Client: The target is YtzH-like protein, with this sequence: MSLNHQDQVNLLQDILNNHLEDCCGSVSEYEQVERLIQSLLANQSVPQEMEPLLHDIYSYSQTGKNSSHLDQHINAHQDQLSQWVHVINTLS

My starting minibinder is: SRAIRRYRRIRREYTFLMTNLLQFGIKDEETVRIVIELTVTMRAALKLPIGPEKEKLLDKAVKLLKKLKKKLRKNPEIAKEIDKYEKAQQ

Consultant: All the structures and binding effects discussed here are computed predictions, not laboratory measurements.

Client: The first round is F16H+Y85R. How does it fare?

Consultant: It is predicted to bind worse than the start. On the binder's first helix, F16 only grazes target S28 and Q32, while H16 rests against Q32. On the fourth helix, Y85 brushes target S28, but R85 finds no lasting partner. Binder T15 also loses its hydrogen bond to target Q32. That may be the cost, though neither mutation can be blamed separately.

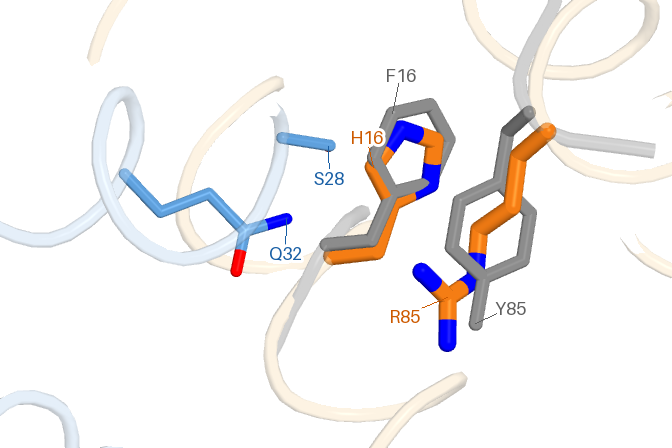
F16H+Y85R near target S28 and Q32, with old side chains gray, new ones orange and target residues blue. The close-ups each come from a single predicted structure, whose polar contacts are dashed; only those that persist from model to model count as bonds in the text.

Client: What about F16D alone?

Consultant: That is also predicted to bind worse. The aspartate forms a hydrogen bond with target Q32, and binder T15 again loses its own. A polar residue at position 16 may compete with its neighbour for the same glutamine.

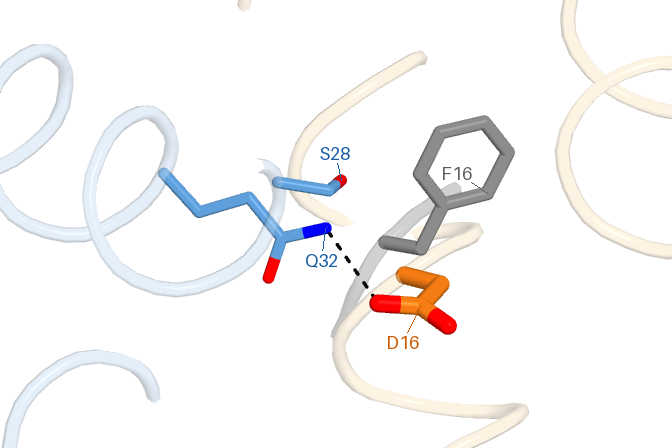
F16D beside target S28 and Q32.

Client: What does T19V do?

Consultant: Predicted binding gets worse. T19, on the first helix, lies against target Q32 and L36. Valine, which has a methyl in place of the hydroxyl, keeps both and adds target R35. However, binder T15 loses its hydrogen bond, and binder R11 trades its bonds to target N18 and E21 for a salt bridge with D14. These polar losses may outweigh the local gain.

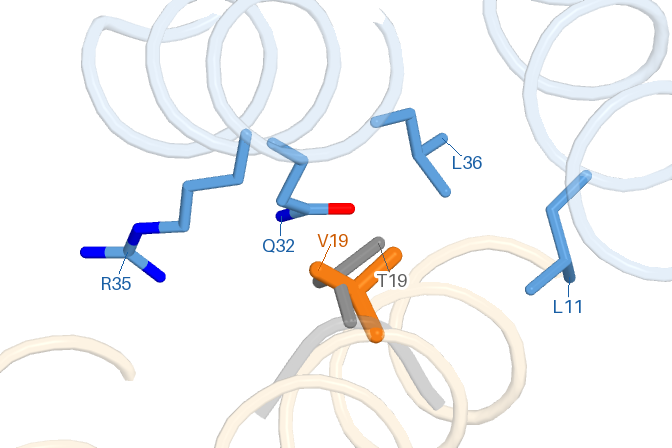
T19V among target L11, Q32, R35 and L36.

Client: And Y14I, on the same helix?

Consultant: It is predicted to bind far worse. Y14 leans on target L11, and with isoleucine the binder cannot be placed reliably, so there are no new contacts to read. Perhaps the shorter, branched side chain cannot cover that leucine as the ring does.

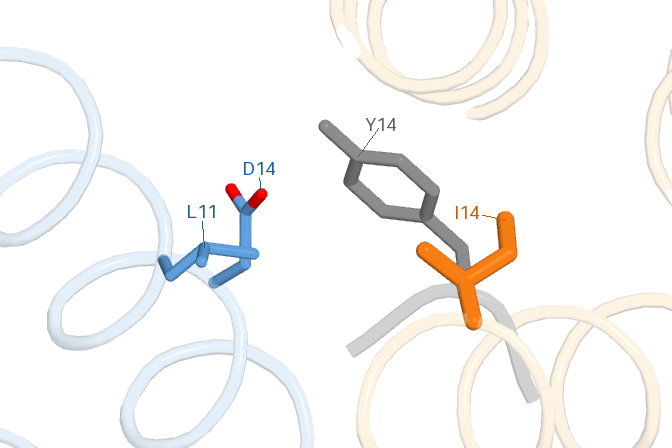
Y14I with target L11 and D14.

Client: How does L22W+R43N compare?

Consultant: This pair is predicted to bind worse. L22 nestles among target L3, Q8, L36 and S39, while R43, on the second helix, just reaches target N10. The variant's position on the target is uncertain. Tryptophan may be too bulky for the leucine's niche, but this round does not separate the mutations.

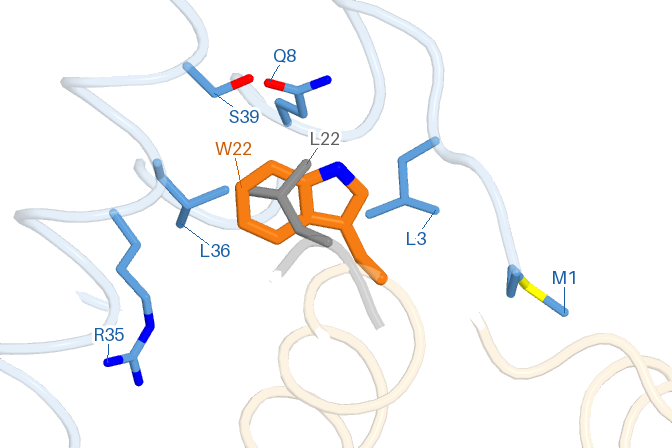
L22W with target L3, Q8, L36 and S39.

Client: What happens with T15V?

Consultant: The design is predicted to bind worse, so the start remains the running best. T15 touches target I15 and hydrogen-bonds to Q32. Valine keeps I15 and adds target L11, but has no hydroxyl for that bond. Elsewhere, binder R43 gains a salt bridge to target D7, while binder R11 loses its bridge to target E21. The extra nonpolar contact apparently fails to repay the losses.

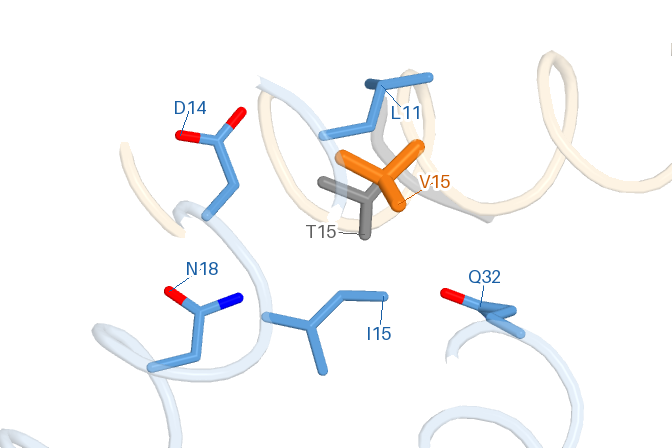
T15V near target L11, I15 and Q32.

Client: The next round is R8Y.

Consultant: It is predicted to bind far better and becomes the running best. R8, on the first helix, hydrogen-bonds to the backbone of target E21 and lies against D22. Tyrosine preserves both interactions and also settles against E21. Binder R11 gains contact with target N17, and binder M18 with target L3. The likely advantage is that tyrosine combines a broad, rigid surface with a hydrogen bond donor.

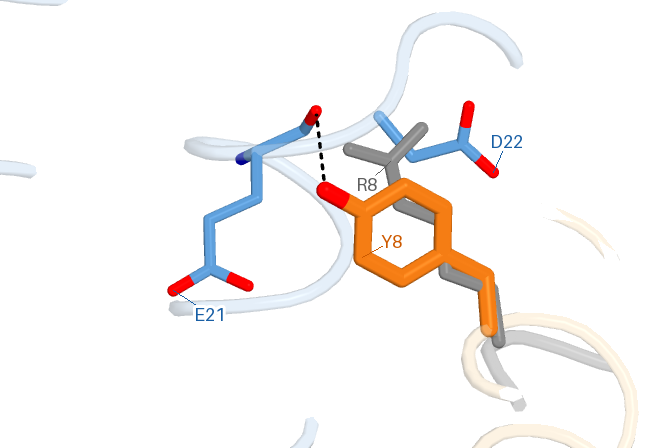
R8Y beside target E21 and D22.

Client: Building on that, what does Y8H give?

Consultant: It is predicted to bind far worse. Histidine still lies against target E21 and D22, but the backbone hydrogen bond disappears, as does binder R11's contact with target N17. A ring alone seems insufficient, and histidine may be too short to make the bond.

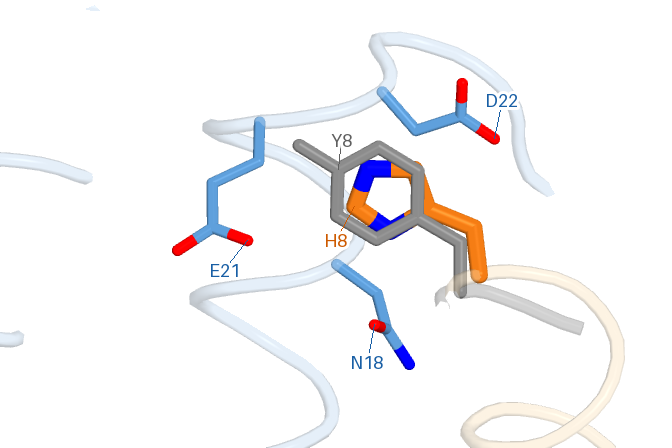
Y8H with target N18, E21 and D22.

Client: And Q23L+L46F?

Consultant: Predicted binding is far worse than for the running best. Q23, on the first helix, hydrogen-bonds to target R35, whereas leucine can only rest against it. At position 46, on the second helix, neither residue holds a contact. Despite some new contacts elsewhere, binder Y14 leaves target L11, and binder I26 loses its backbone hydrogen bond with target M1. These losses may add up, but I cannot assign the result to either mutation.

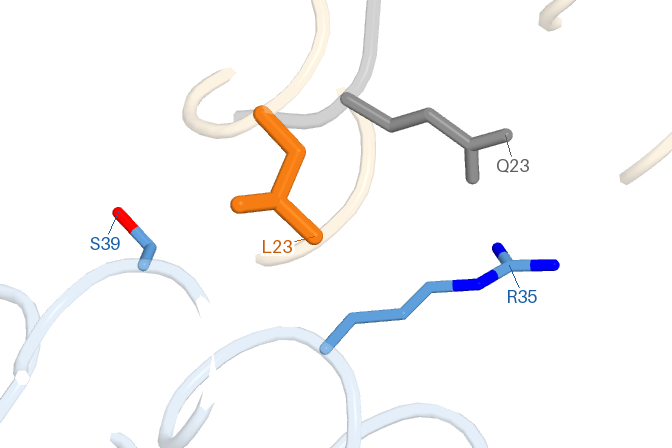
Q23L near target R35 and S39.

Client: What about L21V+L46F?

Consultant: That combination is predicted to bind worse. L21, on the first helix, has no stable partner, and valine merely skims target L3. Position 46 stays unengaged. Binder T15 picks up target L11, but binder Y14 loses it, and binder R11 slips from target D14 and N17. The mutated residues' own contacts explain little here.

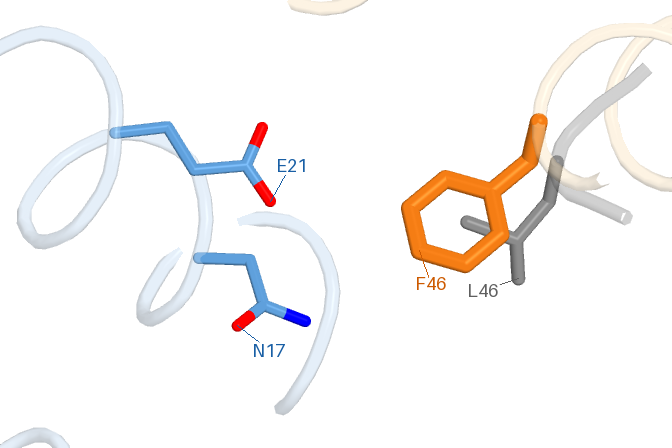
L46F with target N17 and E21.

Client: How does F16W+R43P turn out?

Consultant: It is predicted to bind worse. Tryptophan meets target Q32 more fully than F16 does, but proline removes the salt bridge that R43 makes with target D14 in the running best. Proline also lacks the backbone hydrogen that helices rely on, so it may unsettle the second helix. Tryptophan's own effect remains unknown.

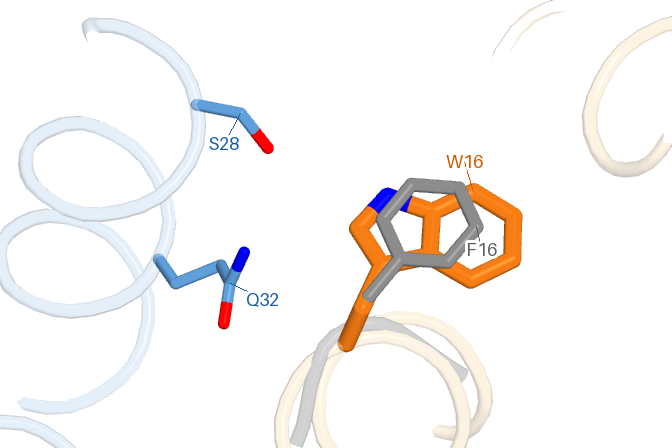
F16W beside target S28 and Q32.

Client: And F16Y+L22R?

Consultant: This variant is predicted to bind far worse, with no dependable placement on the target. In the running best, F16 is at the fringe of the interface, while L22 fits against target L3, Q8 and L36. Putting a charge between those leucines is plausibly costly, though the tyrosine could contribute.

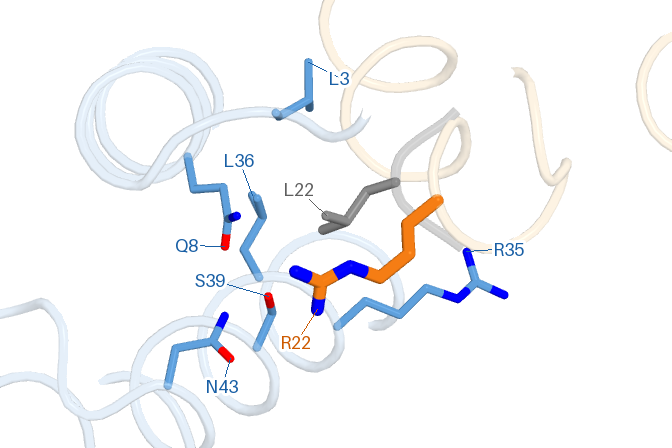
L22R, with the variant laid onto the earlier design's pose, near target L3, Q8 and L36.

Client: What comes of M18Y+R43K?

Consultant: It is predicted to bind far worse. On the first helix, tyrosine keeps M18's contacts with target L3 and L11 and adds Q8, while K43 forms a salt bridge with target D7 instead of D14. The binder shifts, and its Y8 no longer lies against target E21 and D22. Either mutation might drive the movement, which seems to sacrifice a valuable contact some distance away.

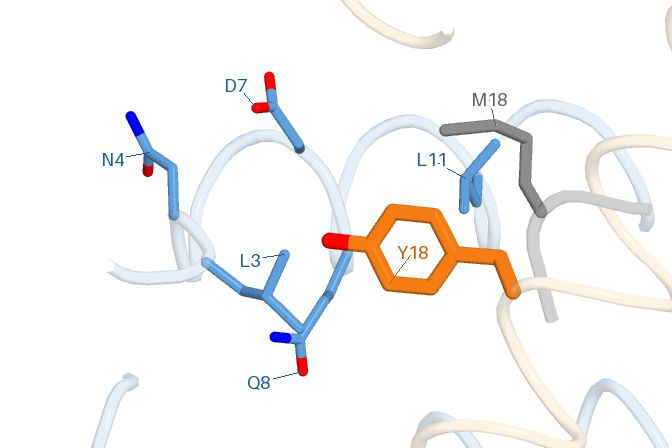
M18Y among target L3, D7, Q8 and L11.

Client: What is the prediction for Y8N+R11N?

Consultant: It is predicted to bind far worse. N8 hydrogen-bonds to target E21 but lacks the tyrosine's broad contact. N11 still touches target D14, but gives up the arginine's hydrogen bond to N18 and salt bridge with E21. Binder L22 also loses target L36. The short, neutral amides probably lack the reach, surface and charge that suit this acidic patch.

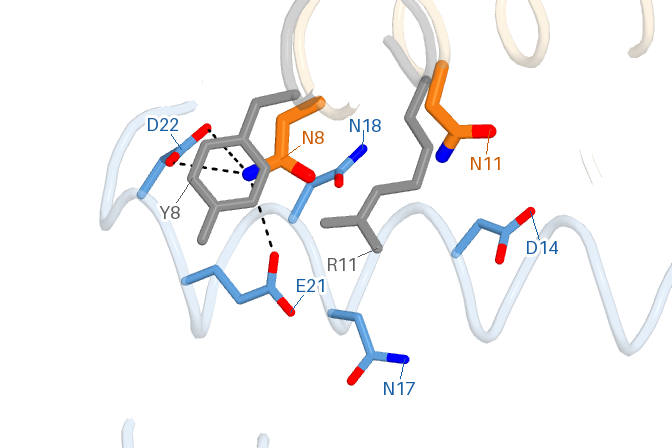
Y8N+R11N with target D14, N17, N18, E21 and D22.

Client: How about R12A+L46F?

Consultant: That is predicted to bind far better, and both mutations join R8Y in the running best. R12, on the first helix, touches target N18, forms salt bridges with D22 and E29, and hydrogen-bonds to the backbone of C24. Alanine simply sits against target E29. However, the binder shifts, and its R11 takes over those salt bridges and the backbone bond. F46 now lies against target D14 and N18, where L46 has no lasting contact, and binder Y7 gains a hydrogen bond to target D22.

Since F46 finds no partner in the earlier rounds that retain R12, I infer that the small alanine permits a new seating that brings the ring into play. Neither mutation appears alone, so the credit belongs to the pair.

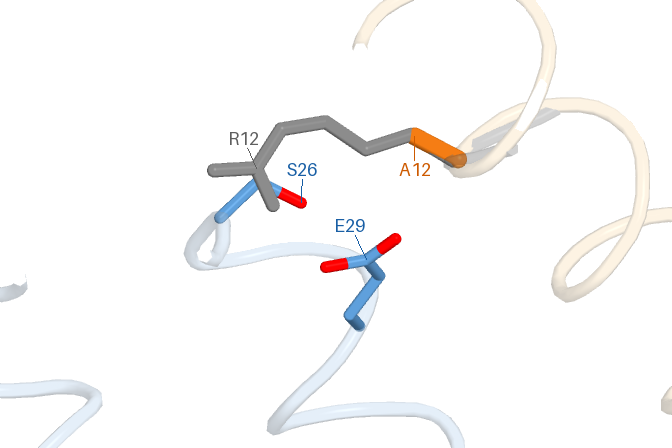
R12A, with the old binder laid onto the new pose, near target S26 and E29.

Client: From there, what does Q23L+E29P do?

Consultant: It is predicted to bind about equally well, so the running best stands. In the new seating, Q23 only grazes target Q8, R35, L36 and S39, so leucine, which rests on R35, has no hydrogen bond to forfeit. That may be why it is tolerated here. The binder's own E29, on the second helix, makes no sustained target contact, and neither does the proline.

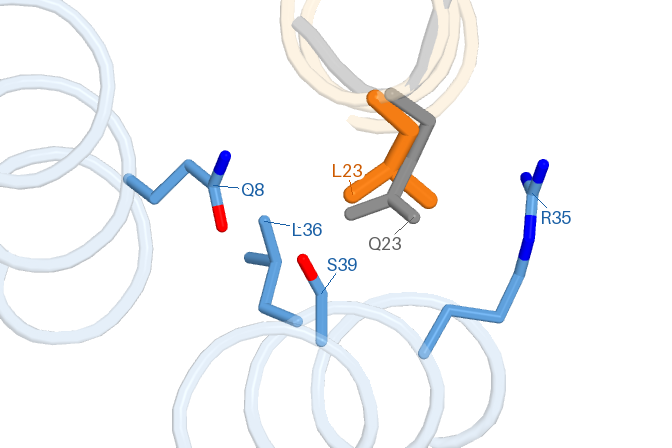
Q23L with target Q8, R35, L36 and S39.

Client: Which design is best overall?

Consultant: The one carrying R8Y+R12A+L46F, which is predicted to bind far better than the start and has a confidently modelled interface: SRAIRRYYRIRAEYTFLMTNLLQFGIKDEETVRIVIELTVTMRAAFKLPIGPEKEKLLDKAVKLLKKLKKKLRKNPEIAKEIDKYEKAQQ

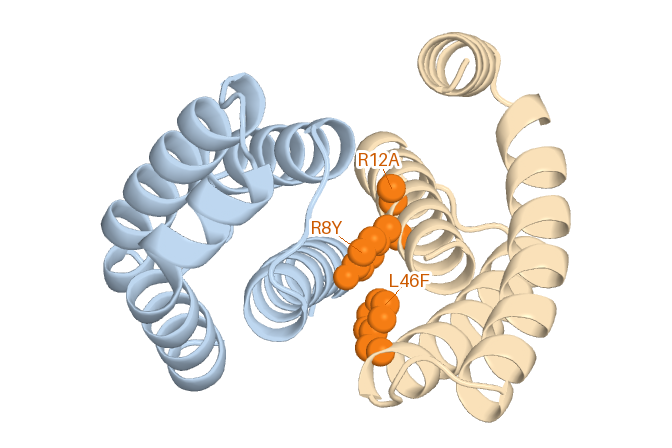
The whole final complex, with the target pale blue, the binder pale orange and the side chains changed by R8Y+R12A+L46F as orange spheres.

Client: So what does this target want from a binder?

Consultant: The predictions favor aromatic surface and a well-placed arginine around target D22, C24 and E29. Binder Y7 supplies a hydrogen bond, Y8 a broad ring and R11 the salt bridges. They also favor a small residue at binder position 12 together with phenylalanine at 46, which meets target D14 and N18 while binder R43 pairs with D14.

Further along the first helix, modest side chains suit the target's nonpolar residues: binder T15 against target I15, M18 against L11, and T19 against L36. Threonine is preferred over valine at both 15 and 19. Binder F16 covers target Q32, binder N20 hydrogen-bonds to target R35, and binder L22 lies by target D7 and Q8.

The predictions argue against histidine at binder position 8, isoleucine at 14 and aspartate at 16. With less certainty, because the mutations come in pairs, they also discourage bulk or charge at 22, tyrosine at 18, and replacing R11 or R43. Throughout, they favor judging the whole interface, since a contact gained at one position often comes with losses elsewhere.